Biochemist: The target is the ribosomal silencing factor RsfS from Clostridiaceae: MINNTMETVKIIIKAIDEKKGLDIRILDINNVSNIADFFIIAHGKSTRQVKAIADEIEKSLKEKAVLLGHKEGYRDGKWILLDYIDVVVHVFTEDERAFYGVERVWKDAKDICLDNF

The starting design is a 93-residue minibinder: MMSEEKEKEFKELIKEFFELLAELYKKGKEKGIKRENLRFLIYFESLFPEISSPEKLIEALEKLKDFVPEEFSEIVNKAANKIIKKAEEIIEQ

Predicted complex (target, then binder):
Amino acid sequence: MINNTMETVKIIIKAIDEKKGLDIRILDINNVSNIADFFIIAHGKSTRQVKAIADEIEKSLKEKAVLLGHKEGYRDGKWILLDYIDVVVHVFTEDERAFYGVERVWKDAKDICLDNF
Amino acid sequence: MMSEEKEKEFKELIKEFFELLAELYKKGKEKGIKRENLRFLIYFESLFPEISSPEKLIEALEKLKDFVPEEFSEIVNKAANKIIKKAEEIIEQ
Repeated sequence: MINNTMETVKIIIKAIDEKKGLDIRILDINNVSNIADFFIIAHGKSTRQVKAIADEIEKSLKEKAVLLGHKEGYRDGKWILLDYIDVVVHVFTEDERAFYGVERVWKDAKDICLDNF
Repeated sequence: MMSEEKEKEFKELIKEFFELLAELYKKGKEKGIKRENLRFLIYFESLFPEISSPEKLIEALEKLKDFVPEEFSEIVNKAANKIIKKAEEIIEQ
């Protein structure tokens, strides 16, 4: 059983990587917002891949009894949001990621190095 | 539907709404609002894929104005009303 936020992040990163998710960013947002501890941002090359990434994340965390609060955007697959409360995952298509400029919006958050995973 | 010019204008309004939510995420920390009381921001962020027209943009913004805590009221009303006005102008053209 997972009992801390960092283990949740590790499982999410592994699931994204398993489905070939691209440009994975882990943002520690504690200095910027109370909404969560971490945002995880990635993209896929297609809506099908974005859905596959989200499916793998949900499957992996469900196996560890980590409950999803909200899942949104799955039908379109252009921007899927998985709210795990302390961790919020954003999986975009590349074009949707560029449109919203999520990295610019959160530029003051701390990037966490993927080498730790 | 909309001309290419109006579509570009509409998409800029969507970006303005997204940036408003980002400001509220940050303001919540400044105001010391507890994590559980910020989930409405996740809900409103989740609406973006469904905002396919200026009418739906107005609907989402009016809903945001009705739901925000008092701490956000002035910021939201000012920014949301500005975006709503621009979206109404797109509809009327």

Where do they meet?

Structural biologist: The site combines a helical patch of the target (Phe99, Tyr100, Val105, Trp106), a strand surface (Glu72, Trp79, Leu81, Asp83, Val88) and the loop from Asn30 to Asp37. The binder's first helix covers the helical patch, its second crosses the strands, and both reach the loop. All structures and outcomes here are computed predictions, with no experimental check.

Biochemist: What happens with G28A, F48L and E50S?

Structural biologist: This variant outperforms the start by a wide margin in silico and becomes the parent sequence. Leu48 lies against the target's Trp79 and Tyr100, as phenylalanine did. Ala28 still only grazes target Asn34, and Ser50 now brushes target Asp76. Alanine may steady the helix, and losing Glu50 may ease repulsion from Asp76, but their contributions cannot be separated.

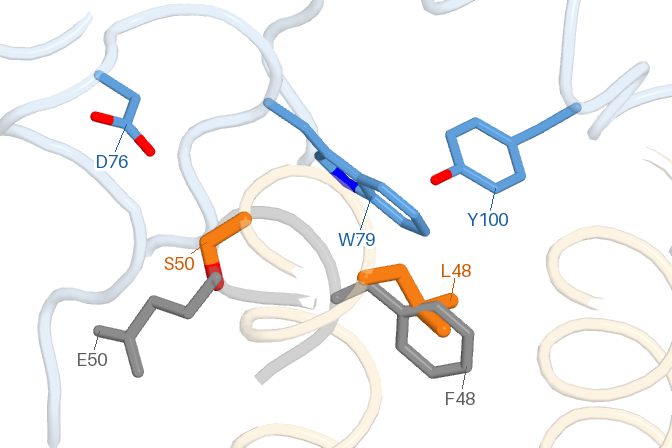
F48L and E50S near Asp76, Trp79 and Tyr100, with old side chains gray, new ones orange and target residues blue. Dashes in these pictures mark polar contacts in a single prediction; the text goes by what most predictions agree on, which may be fewer bonds.

Biochemist: And Y25L, R35F and S46R?

Structural biologist: They are predicted to be strongly deleterious, and no reliable binding mode emerges. In the parent sequence, binder Arg35 forms salt bridges with the target's Asp37 and Asp86 and hydrogen bonds to its loop backbone. Phenylalanine can do neither, a plausible cause, although the other mutations may contribute.

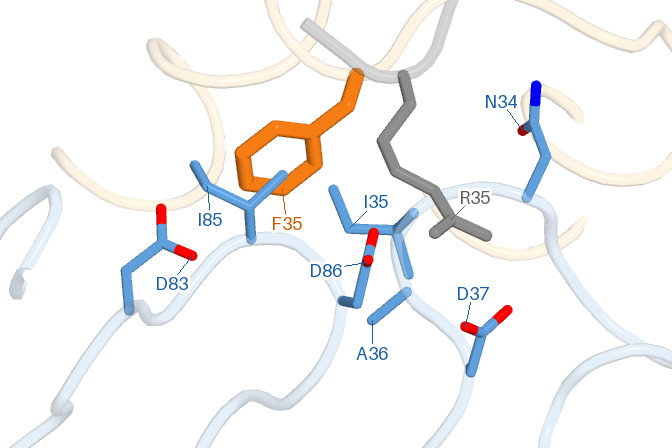
R35F superposed on the earlier pose, near target Asn34 to Asp37, Asp83, Ile85 and Asp86.

Biochemist: How about K11R with S46A?

Structural biologist: The pair underperforms in silico. Arg11 rests on target Phe99 as lysine did, while Ala46 keeps the contact with target Glu72 and adds Leu81. Binder Ile14 loses Phe99, but such modest changes offer no clear explanation.

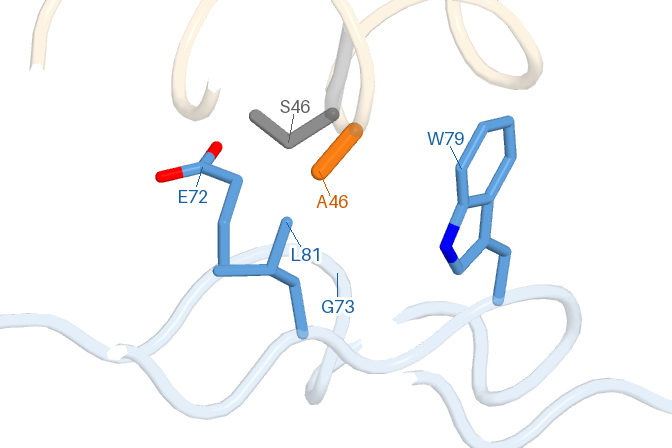
S46A beside target Glu72, Gly73, Trp79 and Leu81.

Biochemist: What about K11R with Y25M and E45S?

Structural biologist: This combination is predicted to be beneficial, so it becomes the parent sequence. Like tyrosine, Met25 fits against the target's Ile35 and Trp106 and keeps a backbone hydrogen bond to Ser33. Binder Ala22 now reaches Trp106, while Ser45 gives up most of glutamate's contact with target Trp79 and Leu81. Flexible methionine may suit its hydrophobic neighbours, and removing an acid may suit the strand surface.

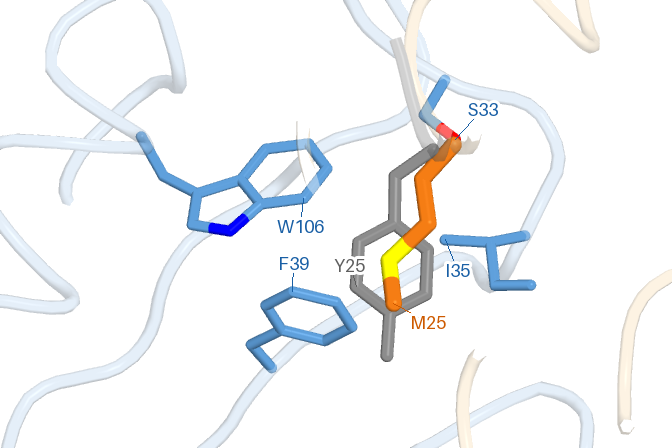
Y25M among target Ser33, Ile35, Phe39 and Trp106.

Biochemist: What do K29P, L38Y and S50V do?

Structural biologist: The variant underperforms the parent sequence in silico. Tyr38 adds hydrogen bonds to the target's Ser33, Asn34 and Ile35, and Val50 skims Asp76. However, Pro29 loses lysine's bonds to target Asn30 and Asn34, and binder Ile33 and Arg35 also lose bonds to that loop. Proline lacks a backbone NH and may distort the helix.

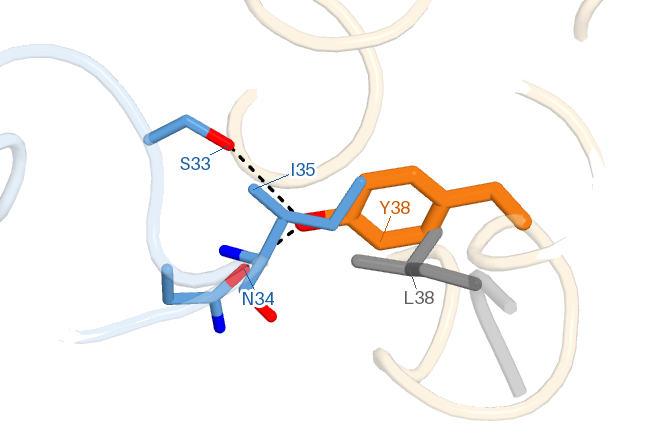
L38Y beside target Ser33, Asn34 and Ile35.

Biochemist: Suppose the mutations are I33N and S46K?

Structural biologist: The prediction is strongly deleterious, with no trustworthy placement of the binder. Its Ile33 had made a backbone hydrogen bond to target Asn34, and Ser46 sat against target Glu72. Asparagine might reshape the binder's loop, or lysine might be too long despite its complementary charge.

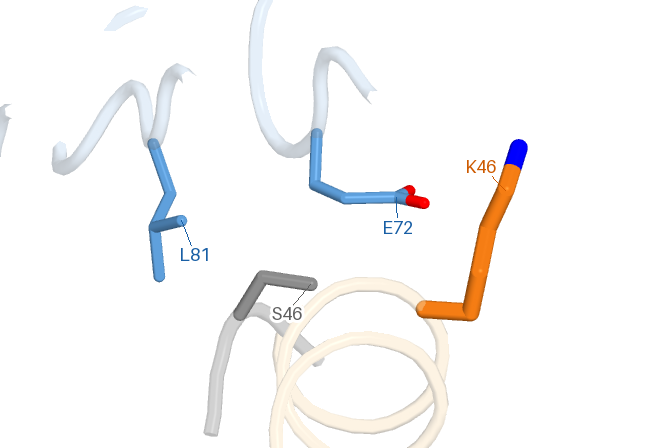
S46K superposed on the earlier pose, near target Glu72 and Leu81.

Biochemist: And R39Y with Y43V?

Structural biologist: In silico, that variant falls far below the parent sequence. Binder Arg39 had a salt bridge to target Asp83 and a hydrogen bond to the backbone of Ile35, whereas tyrosine merely leans on Ile85. Val43, like the tyrosine it replaces, hardly reaches target Glu72. The lost arginine interactions seem the likelier cause.

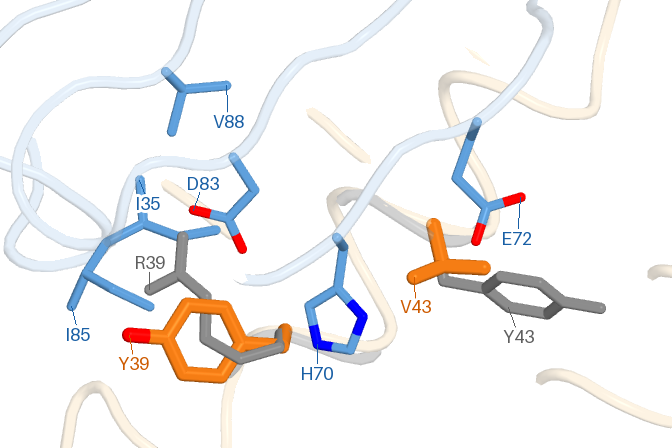
R39Y and Y43V near target Ile35, His70, Glu72, Asp83, Ile85 and Val88.

Biochemist: How do K15R, K29E and I33L fare?

Structural biologist: Together they are predicted to be deleterious. Arg15 preserves lysine's contacts with target Phe99. Glu29 bonds to the backbone of target Asn34 but loses Asn30, and the backbone bonds from binder positions 25 and 33 disappear. A looser hold on the target loop may be responsible.

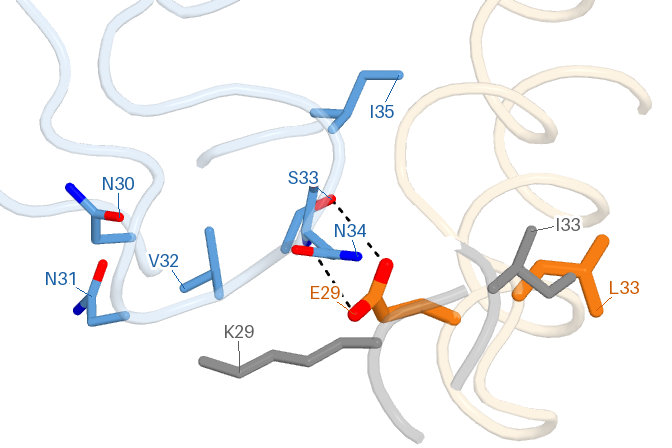
K29E and I33L along the target loop from Asn30 to Ile35.

Biochemist: What comes of I42L and L47Q?

Structural biologist: They outperform the parent sequence in silico and are carried forward. Leu42 keeps the target's Ile35, Leu81 and Val88 and trades Asp83 for Phe39, a more hydrophobic setting. Gln47 hydrogen bonds to target Glu72, where leucine had no lasting contact. Binder Tyr43 also settles against target His70 and Leu81. Either mutation could supply the gain.

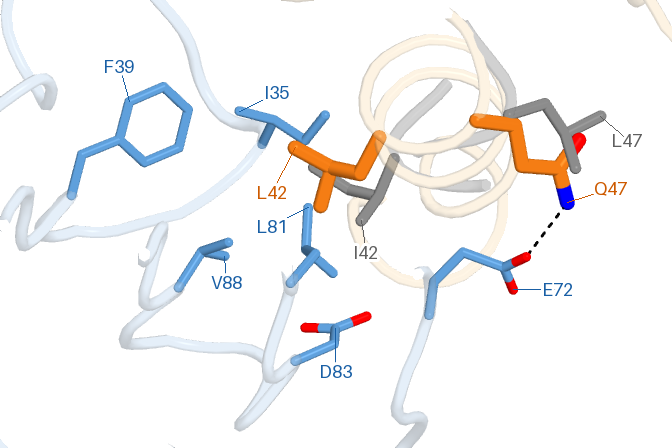
I42L and L47Q with target Ile35, Phe39, Glu72, Leu81, Asp83 and Val88.

Biochemist: What about R39T, L42W and L48M?

Structural biologist: This variant underperforms badly in silico and adopts a different pose. Thr39 loses all of arginine's contacts, Trp42 lodges among the target's Ile29, Asp37, Phe38, Phe39 and Val88, and Met48 moves from target Tyr100 to Trp79. Tryptophan may be too bulky for leucine's place, especially without arginine holding the helix.

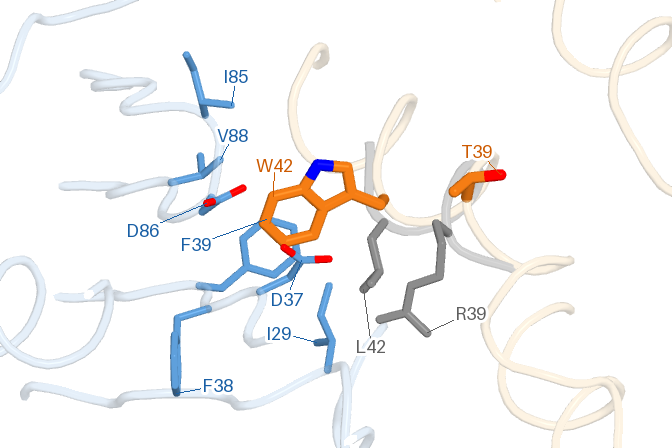
L42W and R39T, with the old binder superposed on the new pose, near target Ile29, Asp37, Phe38, Phe39, Ile85, Asp86 and Val88.

Biochemist: And L13A with I14A?

Structural biologist: They are predicted to be neutral, and the parent sequence stays. Binder position 13 has no persistent target contact either way. Ala14 loses most of isoleucine's packing against target Phe99 and Tyr100. That packing may be dispensable, or offset by new links from binder Arg11 to target Glu96 and binder Ser50 to target Asp76.

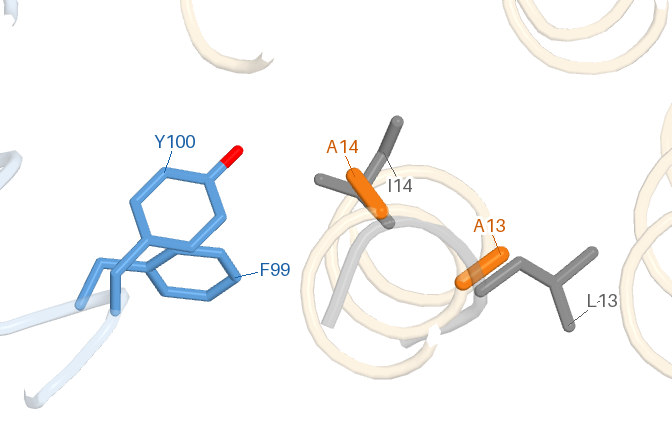
I14A and L13A near target Phe99 and Tyr100.

Biochemist: How does the variant with R11K, A28Q and L41F do?

Structural biologist: It is predicted to be strongly deleterious. Lys11 still rests on target Phe99, while Gln28 and Phe41 lose their predecessors' faint contacts with target Asn34 and Ile35. Binder Lys29 and Arg35 shed some loop contacts too. These changes do not readily explain so large a drop.

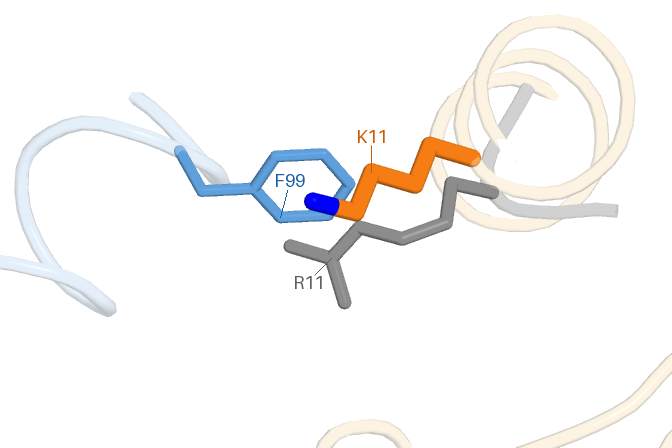
R11K beside target Phe99.

Biochemist: What about A28K, R39H and Y43G?

Structural biologist: The set underperforms in silico. Lys28 gains contacts with target Asn31 and Val32. His39 keeps the bond to the target's Ile35 backbone, but holds Asp83 by a hydrogen bond instead of a salt bridge. Gly43 gives up tyrosine's packing on target His70 and Leu81 and its bond to Asp83. Histidine seems only a partial substitute, and glycine may also loosen the helix.

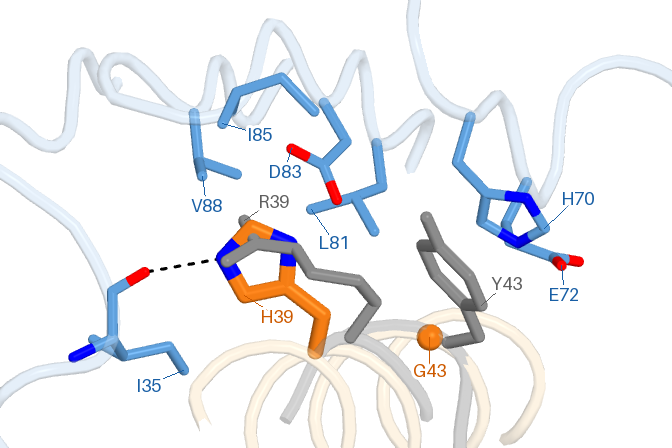
R39H and Y43G near target Ile35, His70, Glu72, Leu81, Asp83, Ile85 and Val88.

Biochemist: And K15M, R39E and S46N?

Structural biologist: A large deleterious effect is predicted, and the pose shifts. Glu39 makes no sustained contact, probably repelled by target Asp83. Met15 leaves target Phe99 for Tyr100 and Arg104, while Asn46 moves from target Glu72 and Trp79 toward His70 and bonds to Asp83.

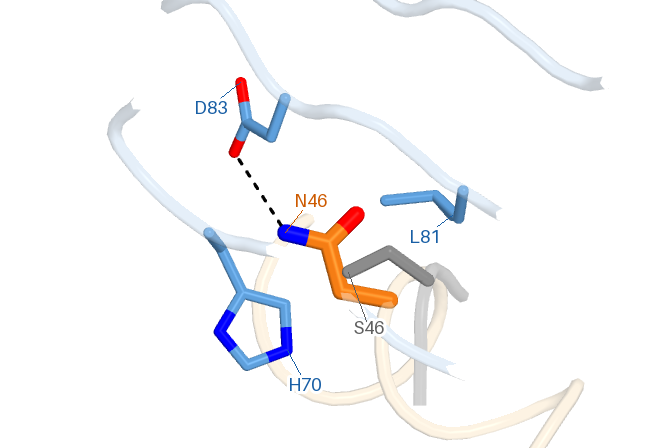
S46N, with the old binder superposed on the new pose, near target His70, Leu81 and Asp83.

Biochemist: What happens with A22I, R35K and L38Y?

Structural biologist: In silico they underperform the parent sequence. Ile22 sits more fully on target Val105 and Trp106, and Tyr38 bonds to target Asn34. Lys35 keeps the charge, yet loses both salt bridges and arginine's bonds to the target backbone. That suggests arginine's reach and multiple hydrogen-bond donors matter.

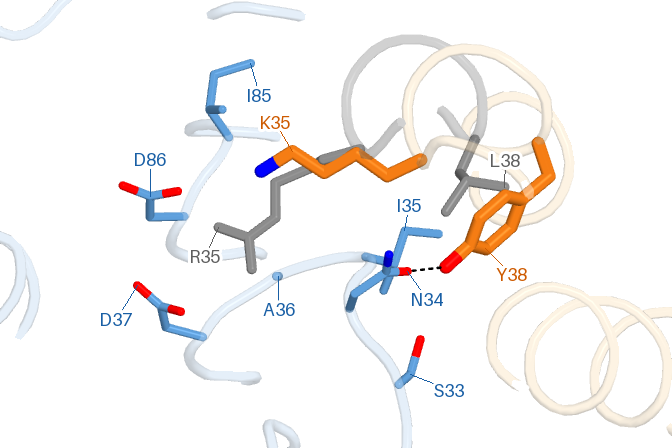
R35K and L38Y near target Ser33 to Asp37, Ile85 and Asp86.

Biochemist: How about M25Q with R35F?

Structural biologist: The pair is predicted to be severely deleterious, leaving no dependable pose. Glutamine puts a polar group where methionine met target Ile35 and Trp106, and phenylalanine again removes the partner of target Asp37 and Asp86. Both variants with R35F end this way, though each also changes binder position 25.

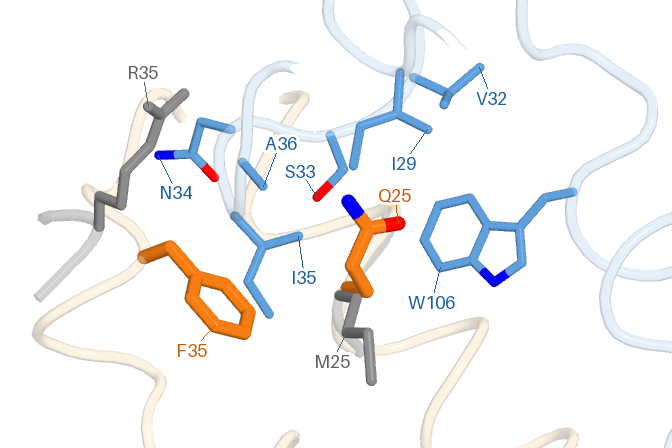
R35F and M25Q superposed on the earlier pose, near target Ile29, Val32 to Ala36 and Trp106.

Biochemist: And R11E, A28G and L42I?

Structural biologist: This variant underperforms in silico. Glu11 still touches target Phe99 and Gly28 still grazes Asn34, but Ile42 no longer reaches target Phe39, and binder Lys15 loses its bond to Phe99. The lost packing, a more flexible helix or an acid near target Glu96 could each contribute.

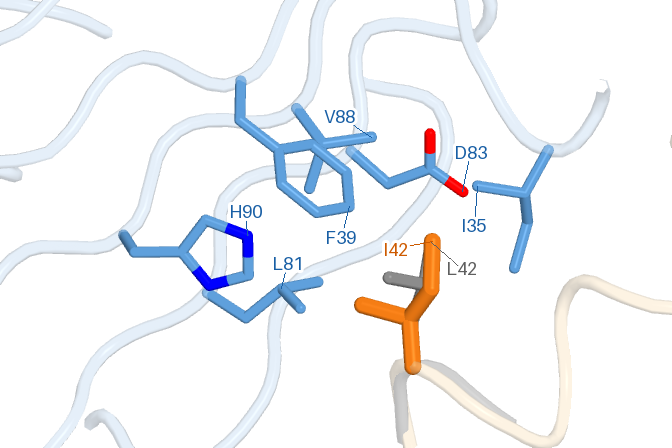
L42I among target Ile35, Phe39, Leu81, Asp83, Val88 and His90.

Biochemist: Which design is best overall?

Structural biologist: The one carrying K11R, Y25M, G28A, I42L, E45S, L47Q, F48L and E50S. It far outperforms the start in silico, with a confidently predicted interface: MMSEEKEKEFRELIKEFFELLAELMKKAKEKGIKRENLRFLLYFSSQLPSISSPEKLIEALEKLKDFVPEEFSEIVNKAANKIIKKAEEIIEQ

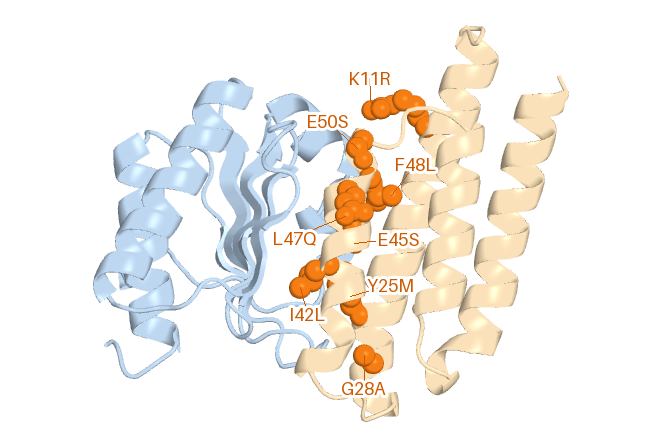
The final complex, with the target pale blue, the binder pale orange and side chains that differ from the start as orange spheres.

Biochemist: So what does this target want from a binder?

Structural biologist: The predictions favor arginines at binder positions 35 and 39, pairing with the target's Asp37, Asp86 and Asp83 and bonding to its loop backbone. Every variant replacing either does worse, though always alongside other mutations. Binder Lys29 and Ile33 also help hold the loop.

They favor medium-sized hydrophobic side chains too: methionine at 25 against target Ile35 and Trp106, leucine at 42 against Phe39, Leu81 and Val88, and leucine at 48 against Tyr100. Binder Phe18, never varied, covers target Trp79, Tyr100 and Val105. On the strands, the best design has Tyr43 bonding to target Asp83, Gln47 bonding to Glu72, and a small serine at 46.

The predictions argue against aromatic residues at 35, 38 and 39, an acid at 39, proline or glutamate at 29, tryptophan at 42 and long basic side chains at 46. Because the mutations come in groups, each preference remains an inference.